# Shaping a minibinder for the truncated hemoglobin GlbO

How does a small helical protein grip a surface where oily, polar and charged side chains lie side by side? Burying nonpolar groups is usually favorable, but a polar group stripped of its water needs a new partner. This largely helical site on the group 2 truncated hemoglobin GlbO poses both problems for a 66-residue minibinder.

Target sequence: MAAVTGESGNSPDPSPRSFYKEIGGAETFRRLTEVFYTEVAKDEVLRPLYPEEDLGPAERRLRMFLEQYWGGPRTYSDERGHPRLRMRHTPYRVGPIERDAWLRCMHTAIAAIDDETLDPPHRQALVDYMEMAAQSMMNSPI

Starting binder: MLTRPERAFAEARRLYAEDPDRQRAEVRRYRADRGAFTGEERLVMIAYRFVVAIYDGDESVLVAFQ

In silico complex, binder last:
Amino acid sequence: MAAVTGESGNSPDPSPRSFYKEIGGAETFRRLTEVFYTEVAKDEVLRPLYPEEDLGPAERRLRMFLEQYWGGPRTYSDERGHPRLRMRHTPYRVGPIERDAWLRCMHTAIAAIDDETLDPPHRQALVDYMEMAAQSMMNSPI
Amino acid sequence: MLTRPERAFAEARRLYAEDPDRQRAEVRRYRADRGAFTGEERLVMIAYRFVVAIYDGDESVLVAFQ
């Protein structure tokens, strides 16, 4: 199914060349979120924002979200069939200190992926997204 | 002084107020070819996506401290 009718011809399949696949797919996102939550676990600002004793479930949620966002499997949407308004009901506030801590952890995680896997243009695209995402959390809707 | 993210969000909010359908169209173009957008243009397109999601209530794009 060529580009025009490709989405409908064989049911929704991931694009042959998605950002997700171009940067190594599941393996890259597994490593990224592994390093990120390793940093979160020892971060004095972020750790208290996660009430769970085990950060594993949070790591899996973020990994599935990022995979889907960048063109990977839609597992995140499939599993989150419930109507849950994420982060609008969080008991903690996100200000510049929390934004900066989150970015610090995420920059460390991105840096852990080598340039063969995450070449400079893709690396910059991830960095740009993460900086905007962290800013968006401070600008909470509503 | 606004930072680069703050400027991008301000521009995205302005476009949404003026023409939300055009902003949605720009988001579609960005999603189709993220590599065509670099520098500040990329930041604005990312901001467009967040603003559309926020004002339209589309939770699928809201990133979180999860």
């Amino acid at each position: 199914m060529a580009a025009v009718t490709g989405e409908s011809g064989n049911s929704p399949d991931p694009s042959p060349r998605s950002f997700y696949k171009e940067i190594g797919g599941a393996e890259t996102f597994r490593r990224l979120t592994e390093v990120f939550y390793t940093e979160v676990a020892k971060d004095e600002v972020l750790r208290p924002l996660y009430p769970e004793e085990d950060l594993g479930p949070a790591e899996r949620r973020l990994r599935m979200f990022l995979e889907q966002y960048w063109g990977g499997p839609r597992t995140y949407s499939d599993e989150r069939g419930h109507p849950r308004l994420r982060m609008r009901h969080t008991p903690y506030r996100v200000g510049p200190i929390e934004r900066d801590a989150w970015l610090r952890c995420m920059h460390t995680a991105i840096a852990a992926i080598d340039d063969e896997t995450l070449d400079p243009p893709h690396r910059q695209a991830l960095v740009d997204y993460m900086e905007m995402a962290a800013q968006s959390m401070m600008n909470s809707p509503i | 002084m606004l930072t680069r993210p703050e400027r991008a969000f301000a521009e995205a909010r302005r476009l949404y107020a003026e023409d939300p359908d055009r902003q949605r169209a720009e988001v579609r173009r960005y999603r189709a070819d993220r590599g065509a957008f670099t520098g500040e243009e990329r930041l604005v397109m990312i901001a467009y996506r967040f603003v559309v999601a926020i004002y339209d209530g589309d939770e699928s794009v809201l990133v979180a401290f999860q």

All structures and binding effects here are predicted by computation, not measured at the bench. Each mutant is built on and compared with the baseline, the best design up to that point. Replacements are always in the binder.

## Mutant 1

What follows from changing glutamate 6 to aspartate in helix 1?

Predicted binding is essentially unchanged. Glu6 only grazes the target's Gln135, whereas the shorter aspartate forms a hydrogen bond with it. That bond may do little more than replace one with water. The starting design remains the baseline.

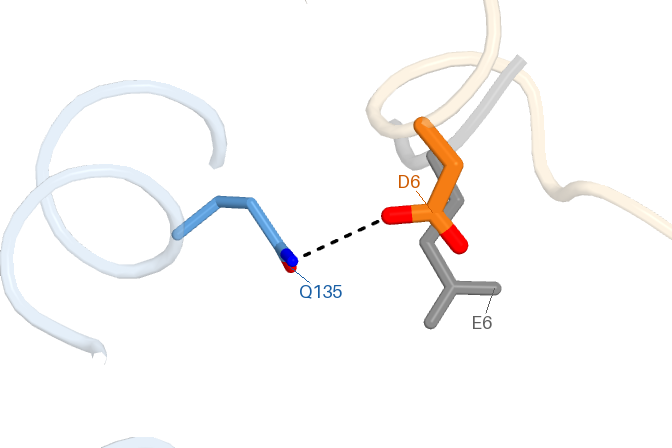
Glutamate 6 (gray) to aspartate (orange), with the target's Gln135 (blue). The close-ups each come from a single predicted structure, whose polar contacts are dashed; the text counts only contacts that most of the models share.

## Mutant 2

How does helix 1 take the replacement of phenylalanine 9 to valine?

Binding is predicted to stay about level, so the baseline stands. Phe9 rests against the target's Met132, Gln135 and Ser136, and valine gives up Met132. The binder's Ala8 now meets that methionine, and its Arg13 hydrogen-bonds to the Ser136 backbone, which may compensate for the missing ring.

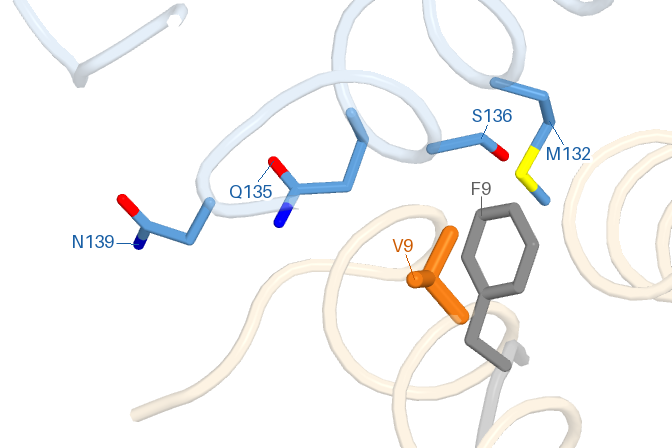
Phenylalanine 9 to valine, beside target Met132, Gln135 and Ser136.

## Mutant 3

What if helix 3 carries both arginine 42 to tyrosine and phenylalanine 50 to isoleucine?

The pair is predicted to impair binding and is dropped. In the baseline, Arg42 forms a salt bridge with target Asp128, while Phe50 covers target Tyr129, Met132, Ala133 and Ser136. The mutant cannot be placed reliably, and losing either the charge or the ring could be responsible.

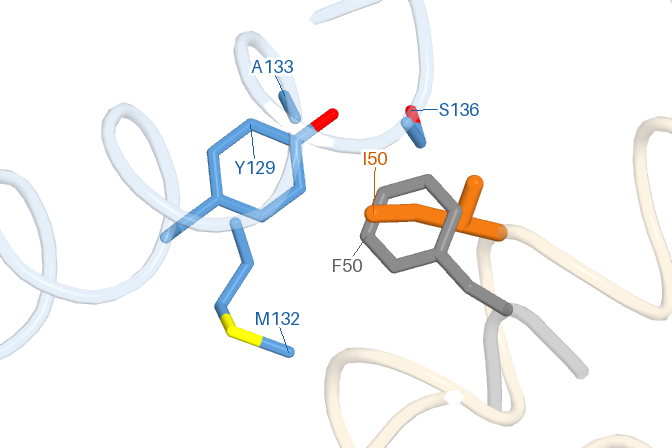
Phenylalanine 50 to isoleucine, with target Tyr129, Met132, Ala133 and Ser136.

## Mutant 4

What does phenylalanine 65 to valine do at the end of helix 4?

It is predicted to impair binding, so phenylalanine stays. The ring lies against the target's Val94, Trp102 and Met137. Valine is probably too short to span this nonpolar cluster, though there is no dependable model of the complex to confirm that.

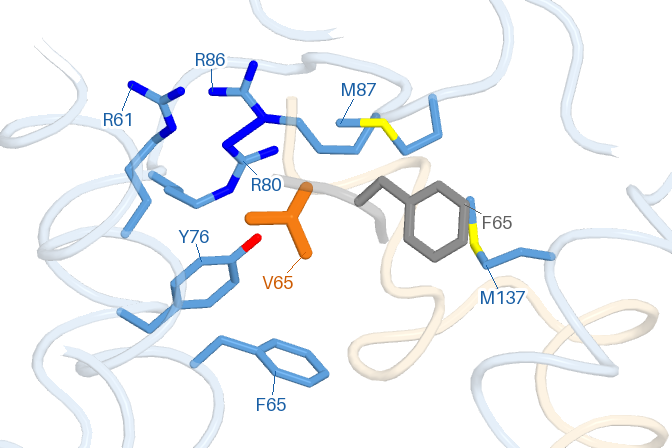
Binder phenylalanine 65 to valine, overlaid on the earlier pose, with target Phe65, Tyr76 and Met137.

## Mutant 5

What is the effect of arginine 49 to glutamine in helix 3?

This replacement is predicted to improve binding greatly, and the mutant becomes the baseline. Arg49 simply leans on the target's Tyr69, while glutamine keeps that contact and adds a hydrogen bond. A shorter, neutral amide seems to suit the tyrosine better than a long, charged side chain that is costly to strip of water. The gain comes although the binder's Gln66 loses a backbone hydrogen bond to target Tyr37.

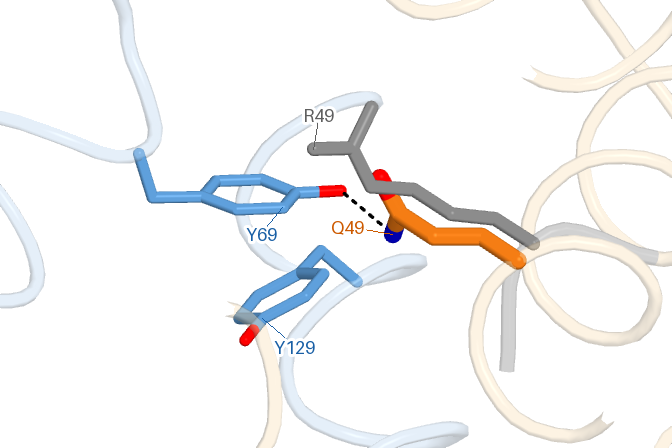
Arginine 49 to glutamine, near target Tyr69 and Tyr129.

## Mutant 6

How do glutamate 6 to arginine and phenylalanine 65 to methionine fare together?

They are predicted to impair binding severely, and neither is kept. Arg6 only brushes the target's Gln135 and Ile142. The binder's Phe65 has no stable partner in this baseline; methionine reaches target Met137, but the binder shifts and its Ala64 loses that same residue. These contacts do not explain so large a decline.

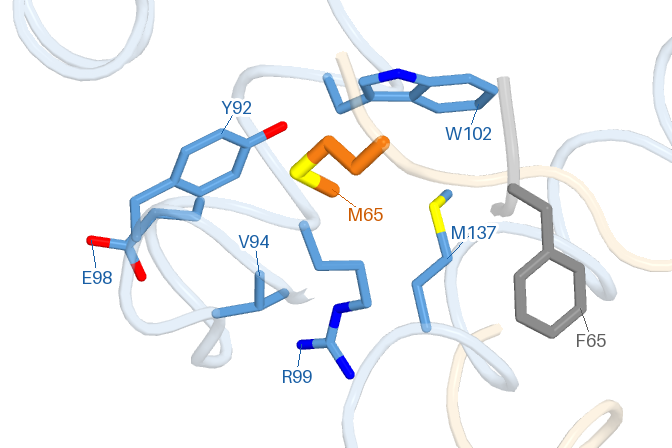
Phenylalanine 65 to methionine, with the old binder overlaid on the new pose, near target Val94, Trp102 and Met137.

## Mutant 7

What comes of pairing arginine 42 to lysine with aspartate 58 to asparagine?

The combination is predicted to impair binding sharply and is set aside. No trustworthy pose emerges. Lysine keeps the charge of Arg42 but may not reproduce its salt bridge to target Asp128. Asp58 scarcely meets target Pro83, so any role it has may lie in shaping the binder loop it occupies.

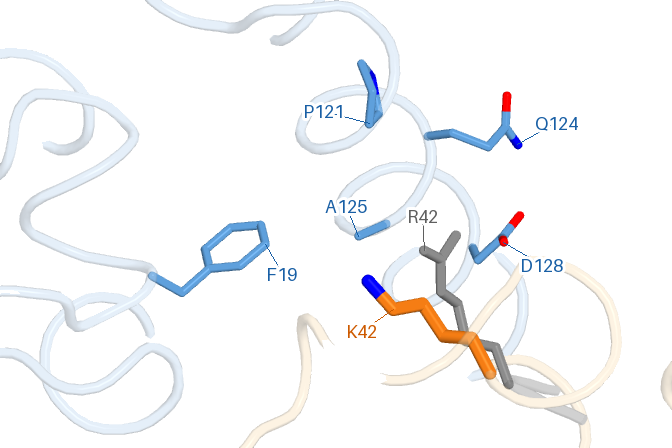
Arginine 42 to lysine, overlaid on the earlier pose, with target Ala125 and Asp128.

## Mutant 8

Where do isoleucine 46 to asparagine and phenylalanine 65 to aspartate lead?

Binding is predicted to be greatly impaired, leaving the baseline in place. From helix 3, Ile46 nestles against the target's Asp128, Tyr129 and Met132. Both replacements trade oily side chains for ones that prefer water, a plausible cause, although the mutant's position on the target is uncertain.

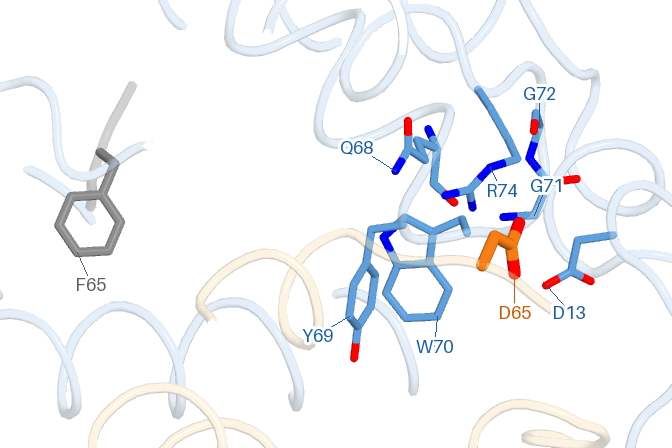
Phenylalanine 65 to aspartate, overlaid on the earlier pose, with target Tyr69, Trp70 and Arg74.

## Mutant 9

What about phenylalanine 50 to glutamine with phenylalanine 65 to glycine?

These replacements are predicted to impair binding and are not retained. Gln50 hydrogen-bonds to target Ser136 but abandons the ring's packing on Tyr129, Met132 and Ala133. The binder moves, and its Ile46 leaves target Asp128. Gly65 finds no lasting partner and may also loosen helix 4.

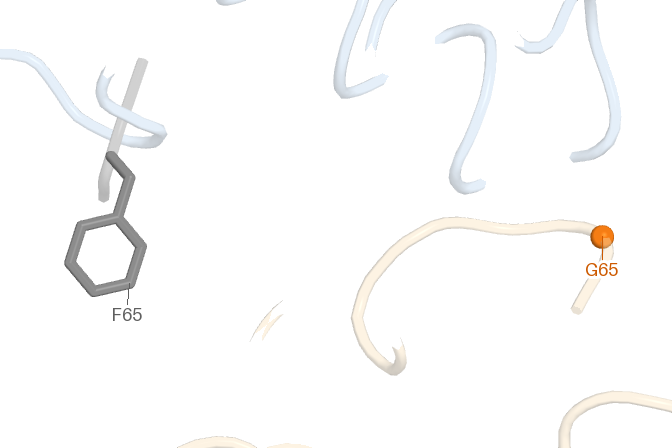
Phenylalanine 65 to glycine, with the old binder overlaid on the new pose.

## Mutant 10

How does the binder respond to arginine 31 to glutamate in helix 2 and alanine 64 to phenylalanine in helix 4?

Together they are predicted to improve binding, and both enter the baseline. Ala64 reaches only target Met137, whereas Phe64, in a shifted pose, also meets the target's Leu62, Phe65, Trp102, Tyr129 and Ala133. Filling this nonpolar pocket is the likelier explanation. However, Glu31 gains a contact with target Ala3 where arginine had no steady one, so the credit cannot be divided.

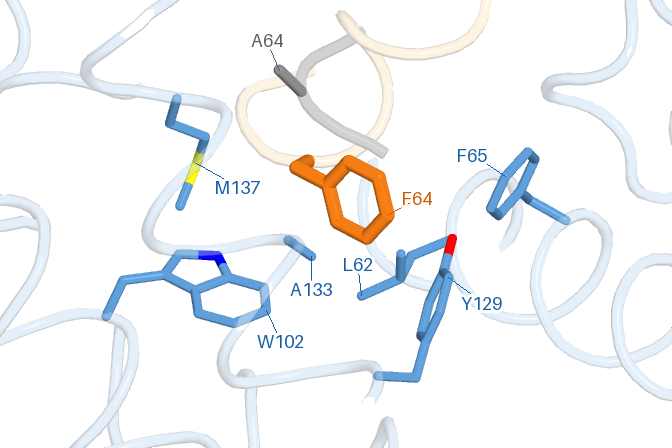
Alanine 64 to phenylalanine, among target Leu62, Phe65, Trp102 and Tyr129.

## Mutant 11

What results from leucine 43 to tyrosine in helix 3?

Tyrosine is predicted to impair binding, so the baseline keeps leucine. Both side chains touch the target's Asp128 and Met132, and tyrosine adds a hydrogen bond to Glu131. The binder's Arg42 loses its packing on Asp128, but other contacts appear, leaving no clear explanation for the decline.

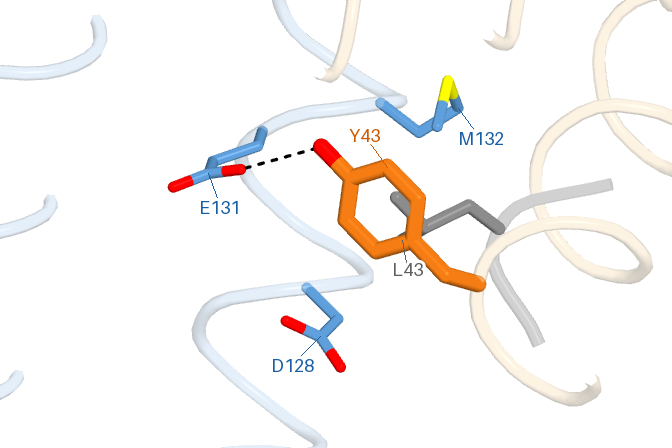
Leucine 43 to tyrosine, with target Asp128, Glu131 and Met132.

## Mutant 12

What happens when helix 4 receives glutamate 59 to proline and valine 63 to alanine?

This pairing is predicted to impair binding and goes no further. Val63 sits against the target's Arg61, Leu62 and Phe65, while alanine meets only Tyr76. Pro59 settles on target Pro83, Arg84 and Leu85, near where glutamate makes only glancing contact. The lost valine packing, or proline's constraint on the backbone, may outweigh that gain.

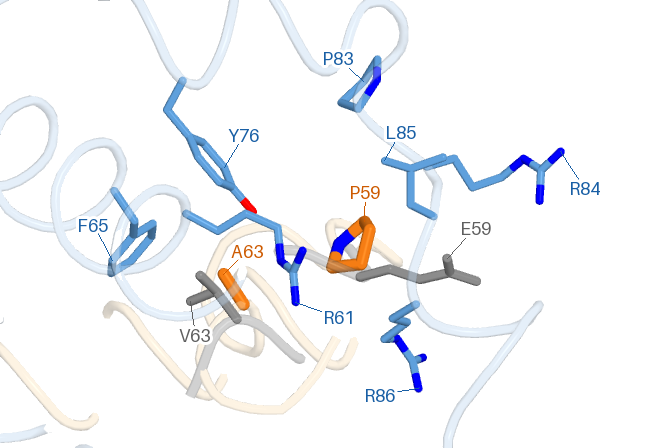
Valine 63 to alanine and glutamate 59 to proline, with target Arg61, Phe65, Tyr76 and Leu85.

## Mutant 13

How do glutamate 31 to glutamine and phenylalanine 65 to leucine compare with the baseline?

They are predicted to impair binding, and the baseline holds. Gln31 lets go of target Ala3. The binder's Phe65 lies on target Val94 and Met137 in this baseline, but leucine meets Met87 instead as the pose changes. Being nonpolar may not be enough at position 65, though either replacement could contribute.

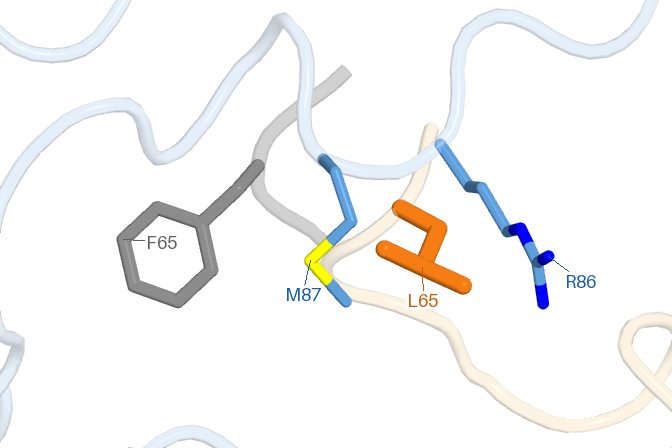
Phenylalanine 65 to leucine, with the old binder overlaid on the new pose, near target Arg86 and Met87.

## Mutant 14

What do phenylalanine 9 to valine and leucine 43 to tyrosine do in combination?

The two are predicted to improve binding, giving a new baseline. Val9 keeps the target's Met132, Gln135 and Ser136, and Tyr43 keeps Asp128 and Met132. The binder resettles: its Glu6 gains a salt bridge to target Arg99, while its Arg42 stops packing on target Ala125 and Asp128.

Alone, Val9 is neutral in the starting design and Tyr43 is unfavorable. Since mutant 11 also has the salt bridge, that bond cannot be the whole story. Perhaps the smaller valine allows an orientation that accommodates the larger tyrosine.

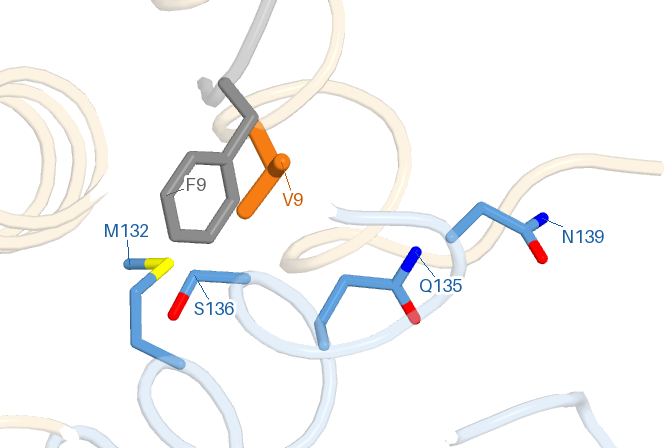
Phenylalanine 9 to valine, with target Met132, Gln135, Ser136 and Asn139.

## Mutant 15

What does phenylalanine 50 to leucine bring?

Predicted binding hardly moves, and the baseline retains phenylalanine. Leucine loses the target's Ser136 but still covers Tyr129, Met132 and Ala133. This suggests that suitably shaped nonpolar bulk matters more here than an aromatic ring.

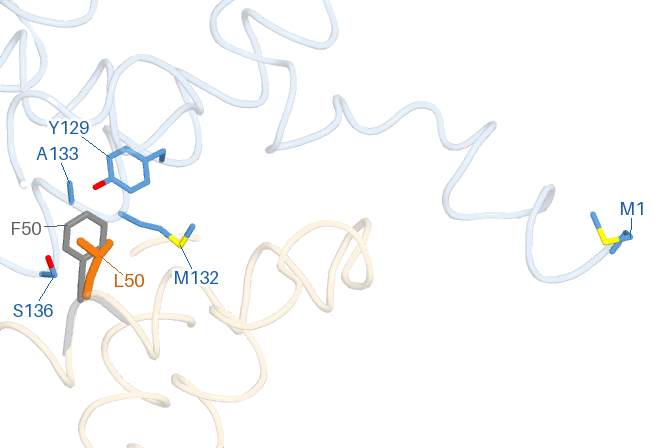
Phenylalanine 50 to leucine, against target Tyr129, Met132, Ala133 and Ser136.

## Mutant 16

What is the outcome of arginine 34 to glycine with phenylalanine 65 to tyrosine?

The replacements are predicted to impair binding heavily, and both are discarded. Glycine removes a loop side chain that hydrogen-bonds to target Tyr69. Tyrosine adds a hydroxyl to a ring lodged among the target's Tyr92, Val94, Trp102 and Met137, where it might lack a partner. Without a reliable pose, both explanations are tentative.

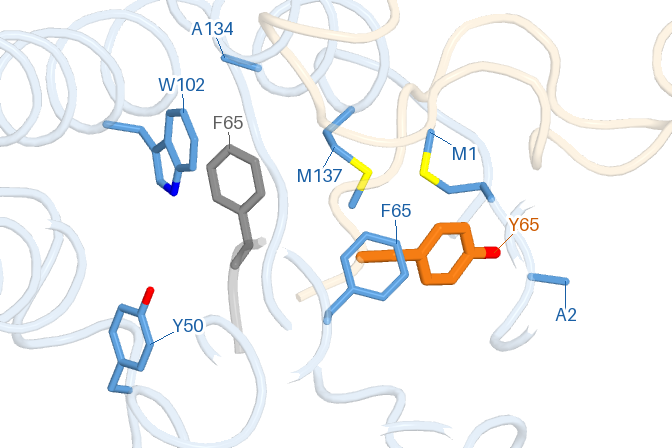
Binder phenylalanine 65 to tyrosine, overlaid on the earlier pose, with target Tyr50, Trp102 and Met137.

## Mutant 17

How does helix 4 fare with valine 63 to phenylalanine and phenylalanine 65 to histidine?

A large impairment of binding is predicted, so the baseline is unchanged. Val63 already fits against the target's Arg61, Leu62, Phe65 and Tyr76, where a ring may be too bulky. Histidine brings polar nitrogens to a position facing target Val94 and Trp102. No credible complex is available to test either idea.

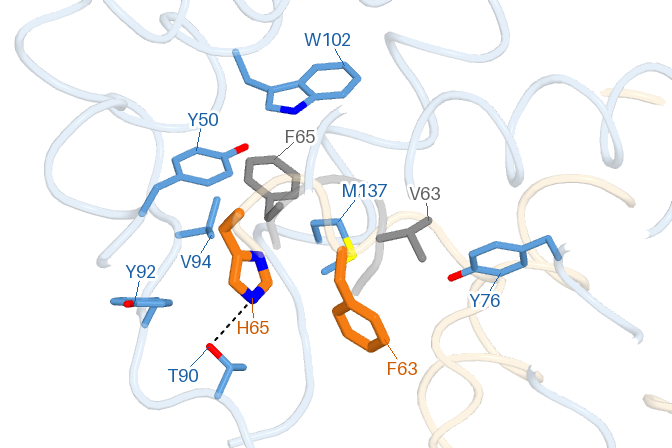
Phenylalanine 65 to histidine and valine 63 to phenylalanine, with target Tyr76, Tyr92, Val94 and Trp102.

## Mutant 18

What follows from valine 9 to phenylalanine together with glutamate 59 to phenylalanine?

They are predicted to impair binding strongly and are not adopted. Phe9 touches the same target residues as valine, but the binder shifts, breaking the links from its Glu6 to target Arg99 and from its Arg13 to target Ser136. Glu59 lies along the target's Leu85, Arg86 and Met87, whereas Phe59 merely skims Arg80 and Arg86. Restoring Phe9 alongside Tyr43 also recreates the unfavorable pairing of mutant 11.

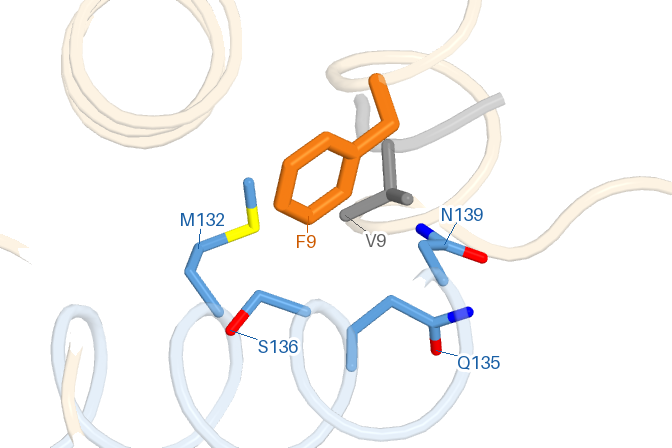
Valine 9 to phenylalanine, beside target Met132, Gln135 and Ser136.

## What the predictions favor

Mutant 14 is the best design overall, with a confidently modelled interface and far better predicted binding than the start. It carries phenylalanine 9 to valine, arginine 31 to glutamate, leucine 43 to tyrosine, arginine 49 to glutamine and alanine 64 to phenylalanine.

Final binder: MLTRPERAVAEARRLYAEDPDRQRAEVRRYEADRGAFTGEERYVMIAYQFVVAIYDGDESVLVFFQ

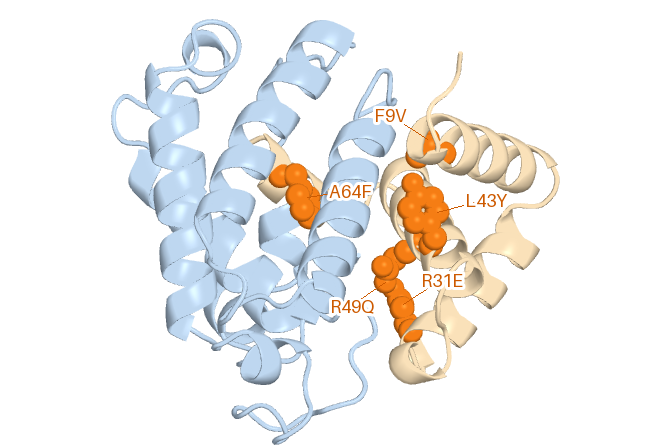
The final complex, with the target pale blue, the binder pale orange and side chains that differ from the start as orange spheres.

The predictions favor a nonpolar core built from binder helices 3 and 4. Ile46 and either phenylalanine or leucine at position 50 cover the target's Tyr129 and Met132. The binder's Val63 and Phe64 fit around target Leu62 and Phe65, while its own Phe65 reaches target Val94, Trp102 and Met137.

Around that core, the models favor well-paired polar groups. The clearest case is a neutral glutamine at binder position 49, hydrogen-bonded to target Tyr69. The binder's Arg34 and Glu6 also have polar partners, though their separate worth is less certain. Tyrosine at position 43 is favored only with the small valine at position 9.

The predictions argue against polar side chains at binder positions 46 and 50 and against shrinking or enlarging Val63, although that evidence comes from paired replacements. Most consistently, they favor keeping the binder's Phe65: only valine is tested alone there, but every mutant that replaces this residue is predicted to bind less well.